# Nanobody mutations against a DUF4274 domain

The target was a DUF4274 domain-containing protein from Planctomycetia.

Target sequence: MQTPVQKHEWVAQYNWDDGLDPIWPIVDDEETEFATALMIYWRLDGPWFEAGATAEVKRLHDTVSERLTSGFYSSRNLQYHPIEDNQLSKTQVYKLRKSGLPSELVQPRYFDPDQQKQ

Starting nanobody, numbered sequentially rather than by an antibody scheme: EVQLVESGGGLVQAGGSLRLFCAASGFAVRLKSMAWLRQAPGKRREWVALIDSNGRTNYADSVKDRFTISRDNAKNTVSLQMNSLKPEDTAIYFCARVLVREVTLWGQGTQVTVSS

In silico complex, binder last:
């Protein structure tokens, strides 16, 4: 019964060595903010996810990635900015753009008219 | 590209100290569990020290109270201070990024040799 802000902050501080079970309810909830799901994606190594990770981690990473790009998470009241949070360099952002990664995974648009033009 | 680059290895006399450094690029160390592992000749790679994203640390019993893992978020580095070194500490030391208790990124390793 967490507010969107409480859920987001809980994920921000989650120790991933405690396993994935508490994360699945968040990923499975279509009411979860896009920003919170996007943060989960980046905590799971985002576009640099290694195929050698366990099947359990891969399933969660791929599930949240698919749901982020398919419109499963429609609530956009919170913002998460992966470039700033992950300290991505201009070179890294350039390479991600060239790789064909959907722009919403790196530079998402939020409910702010100026932000939505990115 | 994401990568880890270790430095600071070398030859040291038993009882001496050495500080290893790990420079991360392509991701923020503050957001990850980071670890040092080591591999002595003919042995399996073993966990030495871990620091999680909340700053909690864990150490192998063999190095507890002698080694200290720390993180510098501003420099995006992880370090391992190694005191009271023993010949048994001789190994290649690897920096690692950890996700859900699995190594997701390895450094190339740096040699530490402790002479009697």

All structures and outcomes here came from computation, and none from experiment.

## The CDR loops around target D85 and W16

The first candidate, F27Y + R30S in CDR1, came out behind the starting design in the prediction. R30 had formed a salt bridge and a hydrogen bond with target D85, while F27 had only grazed target N86 and Q92. Serine lacks arginine's charge and reach, which may have mattered, but the candidate could not be placed reliably on the target.

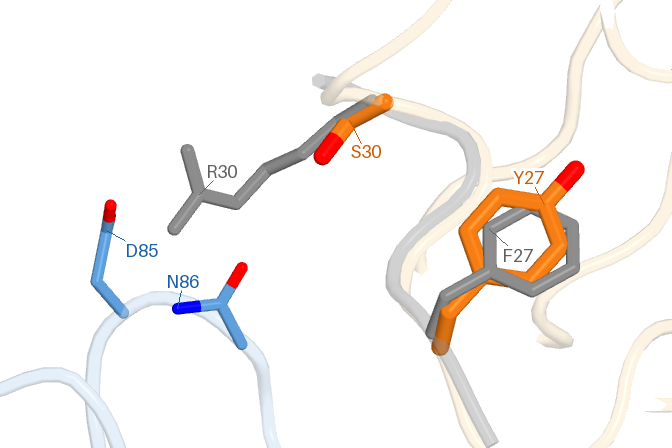
R30S and F27Y laid onto the earlier pose near target D85 and N86, with old side chains gray, new ones orange and target residues blue. Each close-up shows one of several predicted models, with close polar atoms joined by dashes; the text goes by what most predictions agree on, which may be fewer bonds.

F27L + S53N + V100A, one mutation per CDR, was favored by the calculation and became the parent sequence. Where S53 had skimmed target Y14, N53 hydrogen-bonded to the backbone of target Y14 and W16, a job well suited to an amide. A100 kept valine's contact with target L20 but gave up those with target W16, D17 and V57, and the binder's L99 now reached target V57. L27 remained peripheral. The new hydrogen bonds were a plausible source of the gain, though no mutation was tested alone.

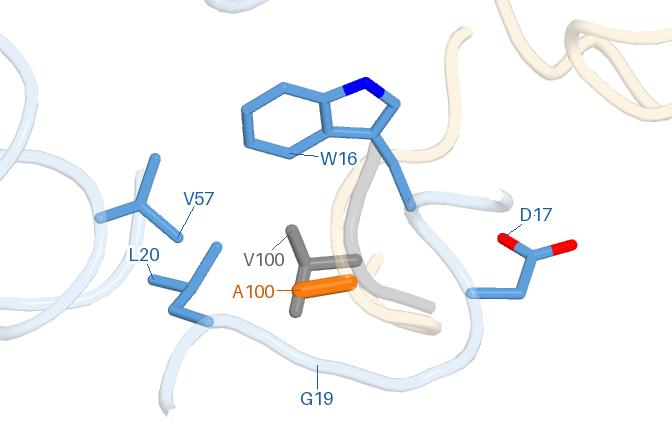
V100A beside target W16, D17, L20 and V57.

The calculation disfavored D52Y + R97G. In CDR2, tyrosine traded a hydrogen bond to target N15 for contact with target D17. In CDR3, glycine erased R97's salt bridge with target D45 and its hydrogen bond to the backbone of target R43. The binder's K32 and T104 picked up target D45, apparently without making up the loss.

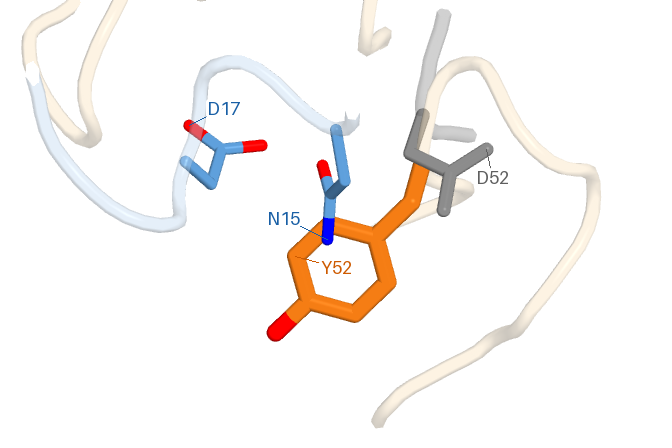
D52Y near target N15 and D17.

R30Y + K32N + N54Q + R101N, spanning all three CDRs, fell far behind in the prediction. It removed positive side chains from beside target D85, D45 and D17, and lengthened N54, which had bonded to the backbone of target Q13. No dependable pose emerged, but losing so much positive charge against an acidic surface was a likely problem.

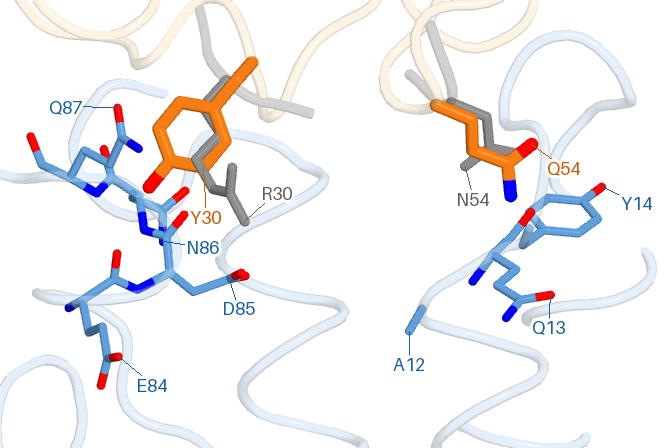
R30Y and N54Q laid onto the earlier pose near target Q13, D85 and Q87.

L27I + K32R + L99H + A100Y was strongly disfavored by the calculation. The CDR1 mutations, near target D45, were conservative. In CDR3, however, a polar ring replaced the leucine nestled against target W16, L44 and V57, and a bulky one replaced the alanine beside target L20. Either could have disrupted this hydrophobic patch, though the modelled placement was too uncertain to tell.

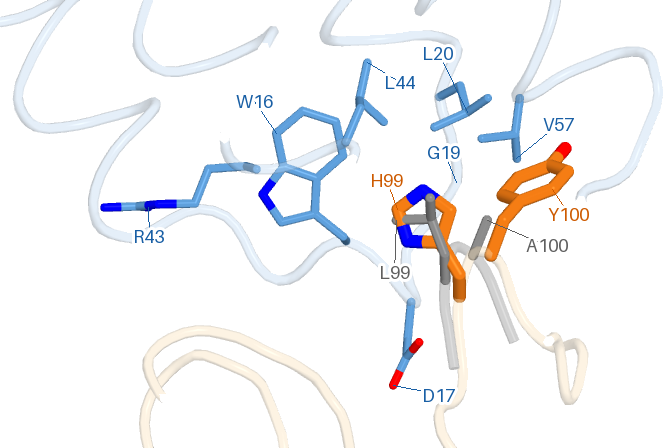
L99H and A100Y near target W16, L20, L44 and V57.

## Contacts near target N15, L44 and R43

The CDR2 pair N53T + R56V came out behind the parent sequence. Threonine rested against target W16 but lost asparagine's hydrogen bonds to the target backbone, and the binder's S33 let go of target D17. Since R56 had only brushed target N15, position 53 seemed the likelier cause.

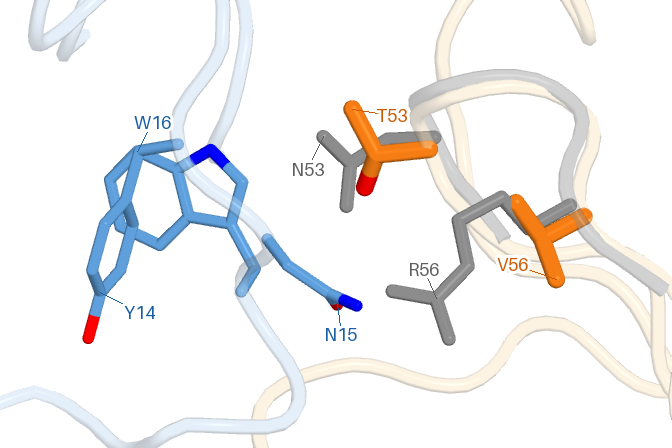
N53T and R56V near target Y14, N15 and W16.

D52N + L99N + R101K + L105M was also disfavored. N52 still bonded to target N15, and in CDR3 M105 still met target E50. K101 stayed against target D17 but lost arginine's hydrogen bond to its backbone. N99 made only faint contacts where leucine had fitted against target W16, L44 and V57, suggesting that a small polar side chain served that patch poorly.

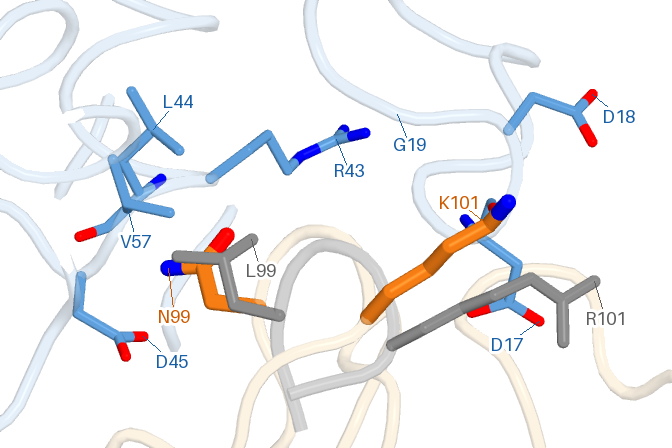
L99N and R101K near target D17, L44 and V57.

The prediction put L31D + R56Y behind as well. In CDR1, L31 had lightly touched target R43 and D85. Aspartate formed a salt bridge with the former but brought its negative charge close to the latter, which may have offset the benefit. Y56 found no lasting partner, and the binder's L105 lost target E50.

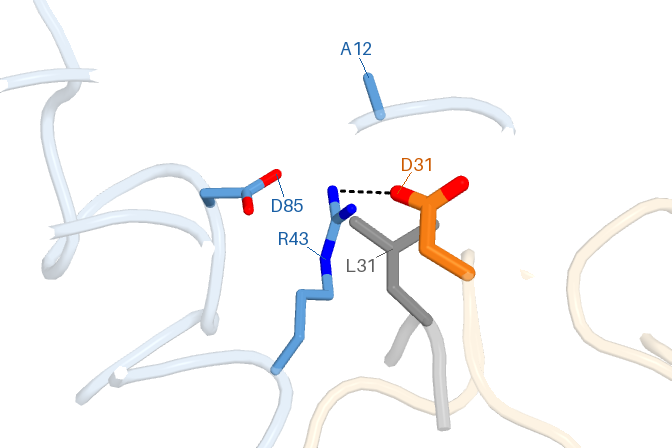
L31D near target R43 and D85.

G26L + L31H, both in CDR1, came out ahead and was carried forward as the parent sequence. Leucine laid a hydrophobic side chain against target W48, and the backbone hydrogen bond at position 26 moved from that residue to target Q92. H31 leaned on target R43 and hydrogen-bonded to target D85, seemingly suiting this mixed-charge spot better than aspartate had. Elsewhere, R30 lost its salt bridge, K32 gained one with target D45, and A100 formed a backbone hydrogen bond with target W16.

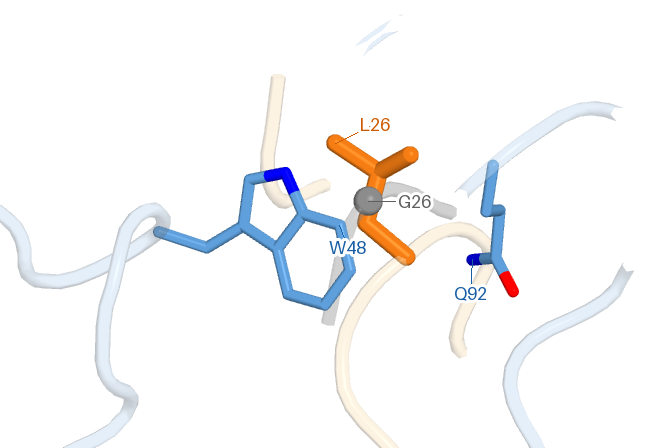
G26L beside target W48 and Q92.

## CDR1 and CDR3 around target L20 and D45

The calculation heavily disfavored L27R + K32V + N53V + A100Y. R27 took over the salt bridge to target D45 from position 32, where valine made no stable contact. V53 could not reproduce asparagine's bonds to the target backbone. Y100 spread across target G19, L20, E56 and V57 but lost the backbone bond to target W16. The broader contact apparently did not compensate for the lost hydrogen bonds.

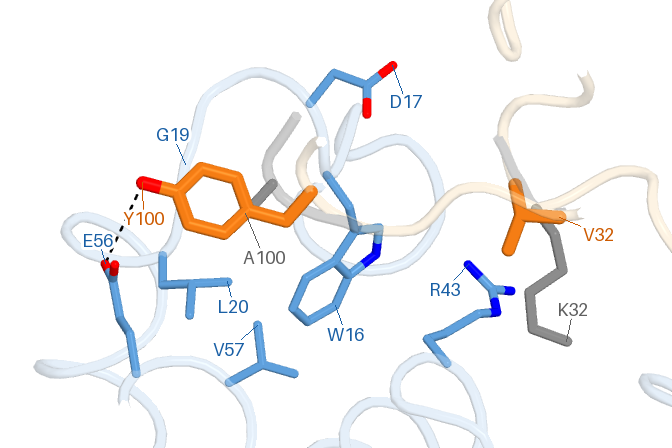
A100Y and K32V near target W16, L20, R43 and V57.

H31F + V98Y + A100Y + E102M landed far behind in the prediction. F31 kept the contact with target R43 but could not hydrogen-bond to target D85. Y100 reached target E56, again without the backbone bond to target W16, while positions 98 and 102 in CDR3 changed little. The pose shifted and N53 also lost its bond to target W16, perhaps because the tyrosine at 100 needed more room.

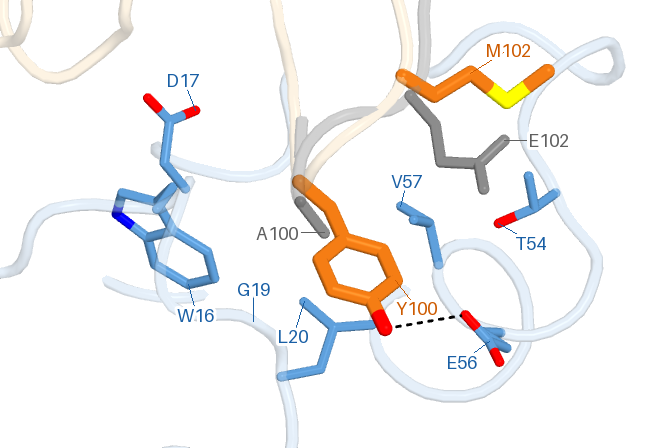
A100Y and E102M near target W16, L20, T54 and E56.

L26F + R97Y + L105Y was disfavored by a wide margin. F26 lay against target Q92 rather than target W48, and neither tyrosine held a contact. That left target E50 without position 105 and stripped away R97's bonds to target R43 and D45. Together with the R97G candidate, this pointed to a need for arginine's length and charge.

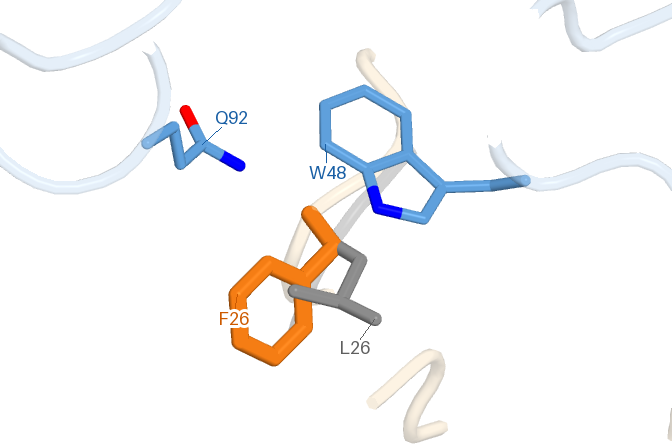
L26F near target W48 and Q92.

## The CDR2 and CDR3 edges and the target D85 region

L50Y + D52E + A100V + L105F came out about level with the parent sequence, which was retained. In CDR2, Y50 gained a hydrogen bond to target D17 as S33 lost its own. E52 kept the bond to target N15 but sat near the like charge of target D17. V100 exchanged its contacts with target W16 and L20 for target V57, and F105 stayed on target E50. Gains and losses may simply have cancelled.

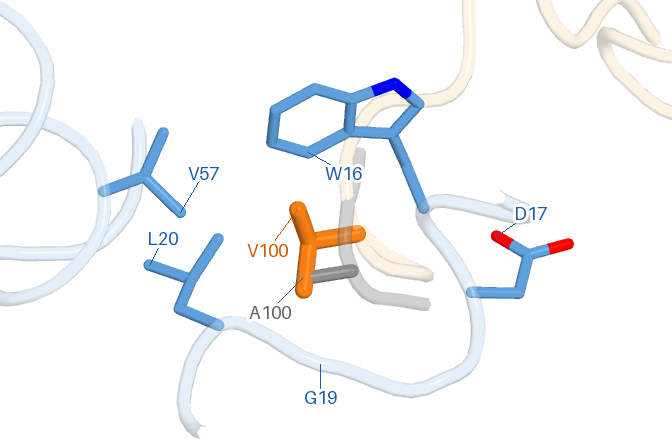
A100V near target W16, L20 and V57.

R30K + V98I was strongly disfavored by the calculation. K30 made a salt bridge with target D85, which R30 had only been grazing, and I98 stayed as marginal to target D17 as valine. The local contacts did not explain the drop, although N53 and R97 lost bonds to the backbone of target W16 and R43, respectively.

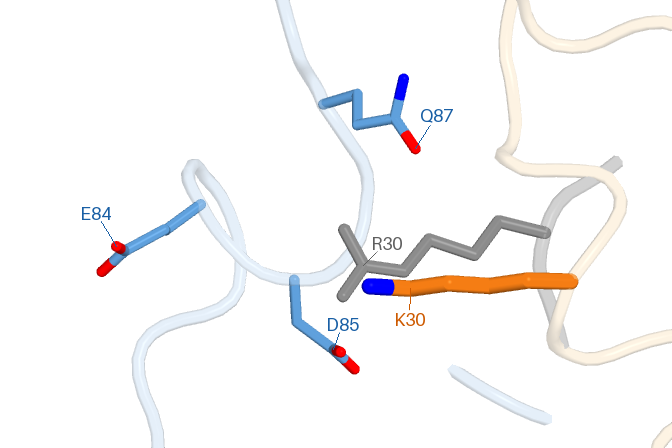
R30K near target E84, D85 and Q87.

T104F + L105K, in CDR3, was neither favored nor disfavored and was not kept. F104 added target V57 to threonine's contact with target A53, and K105 turned a simple contact with target E50 into a salt bridge. Exposed salt bridges compete with water and often add little, which may have applied here.

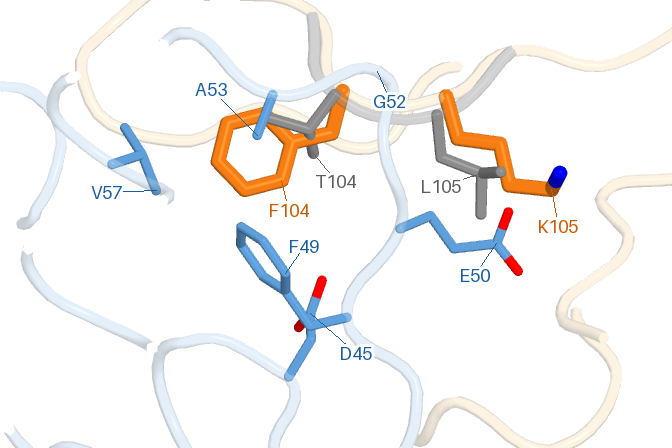
T104F and L105K near target E50, A53 and V57.

R30Y + L99A came out far behind, and the model could not settle on a pose. R30 had sat loosely by target E84, D85 and Q87, whereas L99 had filled the space among target W16, L44 and V57. Alanine probably left that space unfilled, though tyrosine at 30 could also have contributed.

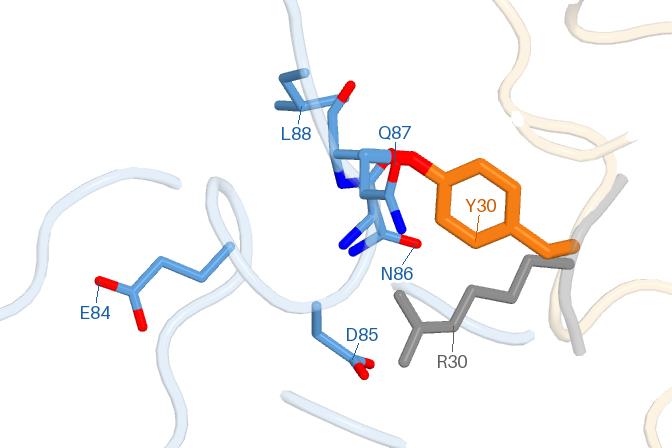
R30Y near target E84, D85 and Q87.

The calculation put R30Y + N53Y + A100F far behind too, again without a trustworthy placement. Large rings replaced the arginine near target D85, the asparagine bonded to target Y14 and W16, and the alanine beside target L20. Crowding near the target backbone was one possible reason.

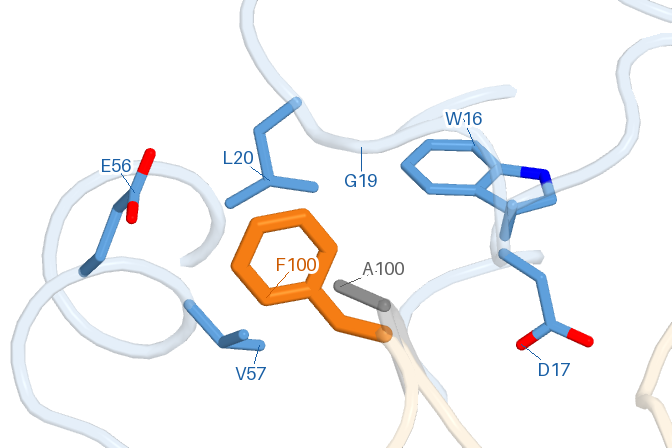
A100F near target W16, L20 and V57.

L99A + E102R was heavily disfavored and likewise gave no convincing complex. It shortened the hydrophobic side chain at 99 and reversed the charge next to target T54. Seeing the same outcome with a different partner mutation strengthened the inference that L99 mattered.

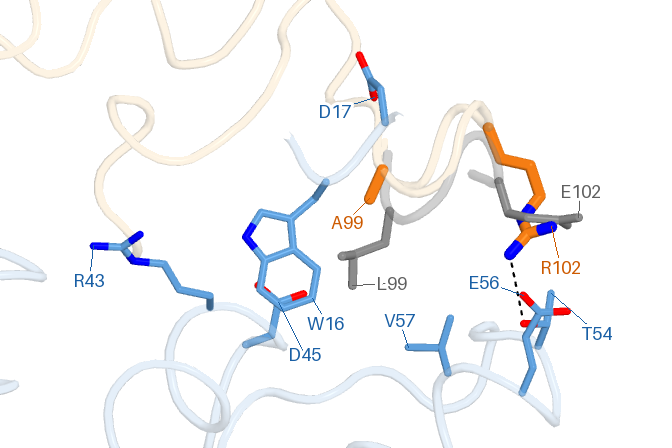
L99A and E102R near target W16, T54 and V57.

D52E + N54L + T104L + L105F came out ahead in the prediction and became the parent sequence. L54 gave up a hydrogen bond to the backbone of target Q13 and lay against target Q13 and N15 instead. L104 moved from target A53 to target V57, a good hydrophobic match. E52 and F105 kept their partners, target N15 and E50, although E52 again sat close to target D17. Both had appeared in a level candidate, so the leucines were plausible contributors, but neither was isolated.

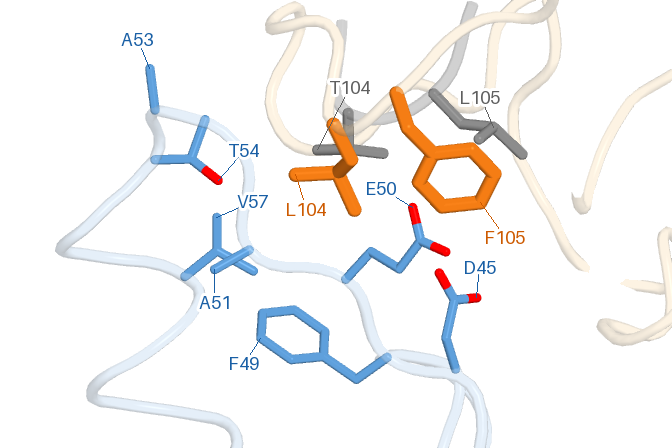
T104L and L105F near target E50, A53 and V57.

## The whole interface

The best design carried G26L + F27L + L31H + D52E + S53N + N54L + V100A + T104L + L105F. It came out far ahead of the start, with a confidently predicted interface.

Final sequence: EVQLVESGGGLVQAGGSLRLFCAASLLAVRHKSMAWLRQAPGKRREWVALIENLGRTNYADSVKDRFTISRDNAKNTVSLQMNSLKPEDTAIYFCARVLAREVLFWGQGTQVTVSS

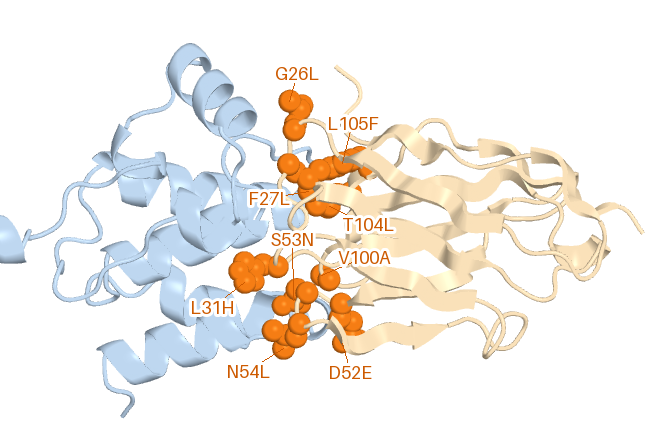
The final complex, with the target pale blue, the binder pale orange and side chains that differ from the start as orange spheres.

Because mutations came in groups, the preferences at single positions remained inferences. At the core, the predictions favored binder L99 against target W16, L44 and V57, with a small residue at 100 beside target L20. Around it, they favored well-placed polar groups: N53 bonding to the backbone of target Y14 and W16, R97 engaging target D45 and the backbone of target R43, and H31 between target R43 and D85. Binder S33 and R101 held target D17, and an acidic residue at 52 bonded to target N15.

At the edges, the favored candidates placed leucine at 26 against target W48, at 54 against target Q13 and N15, and at 104 against target V57. Position 105, by target E50, appeared tolerant.

The predictions argued against small or polar residues at 99, aromatic rings at 100, aspartate at 31, and replacing N53 or R97. Every candidate that changed R30 also fell behind, even when its contacts were light. An added salt bridge was not enough to put a candidate ahead, especially when bonds to the target backbone were lost along the way.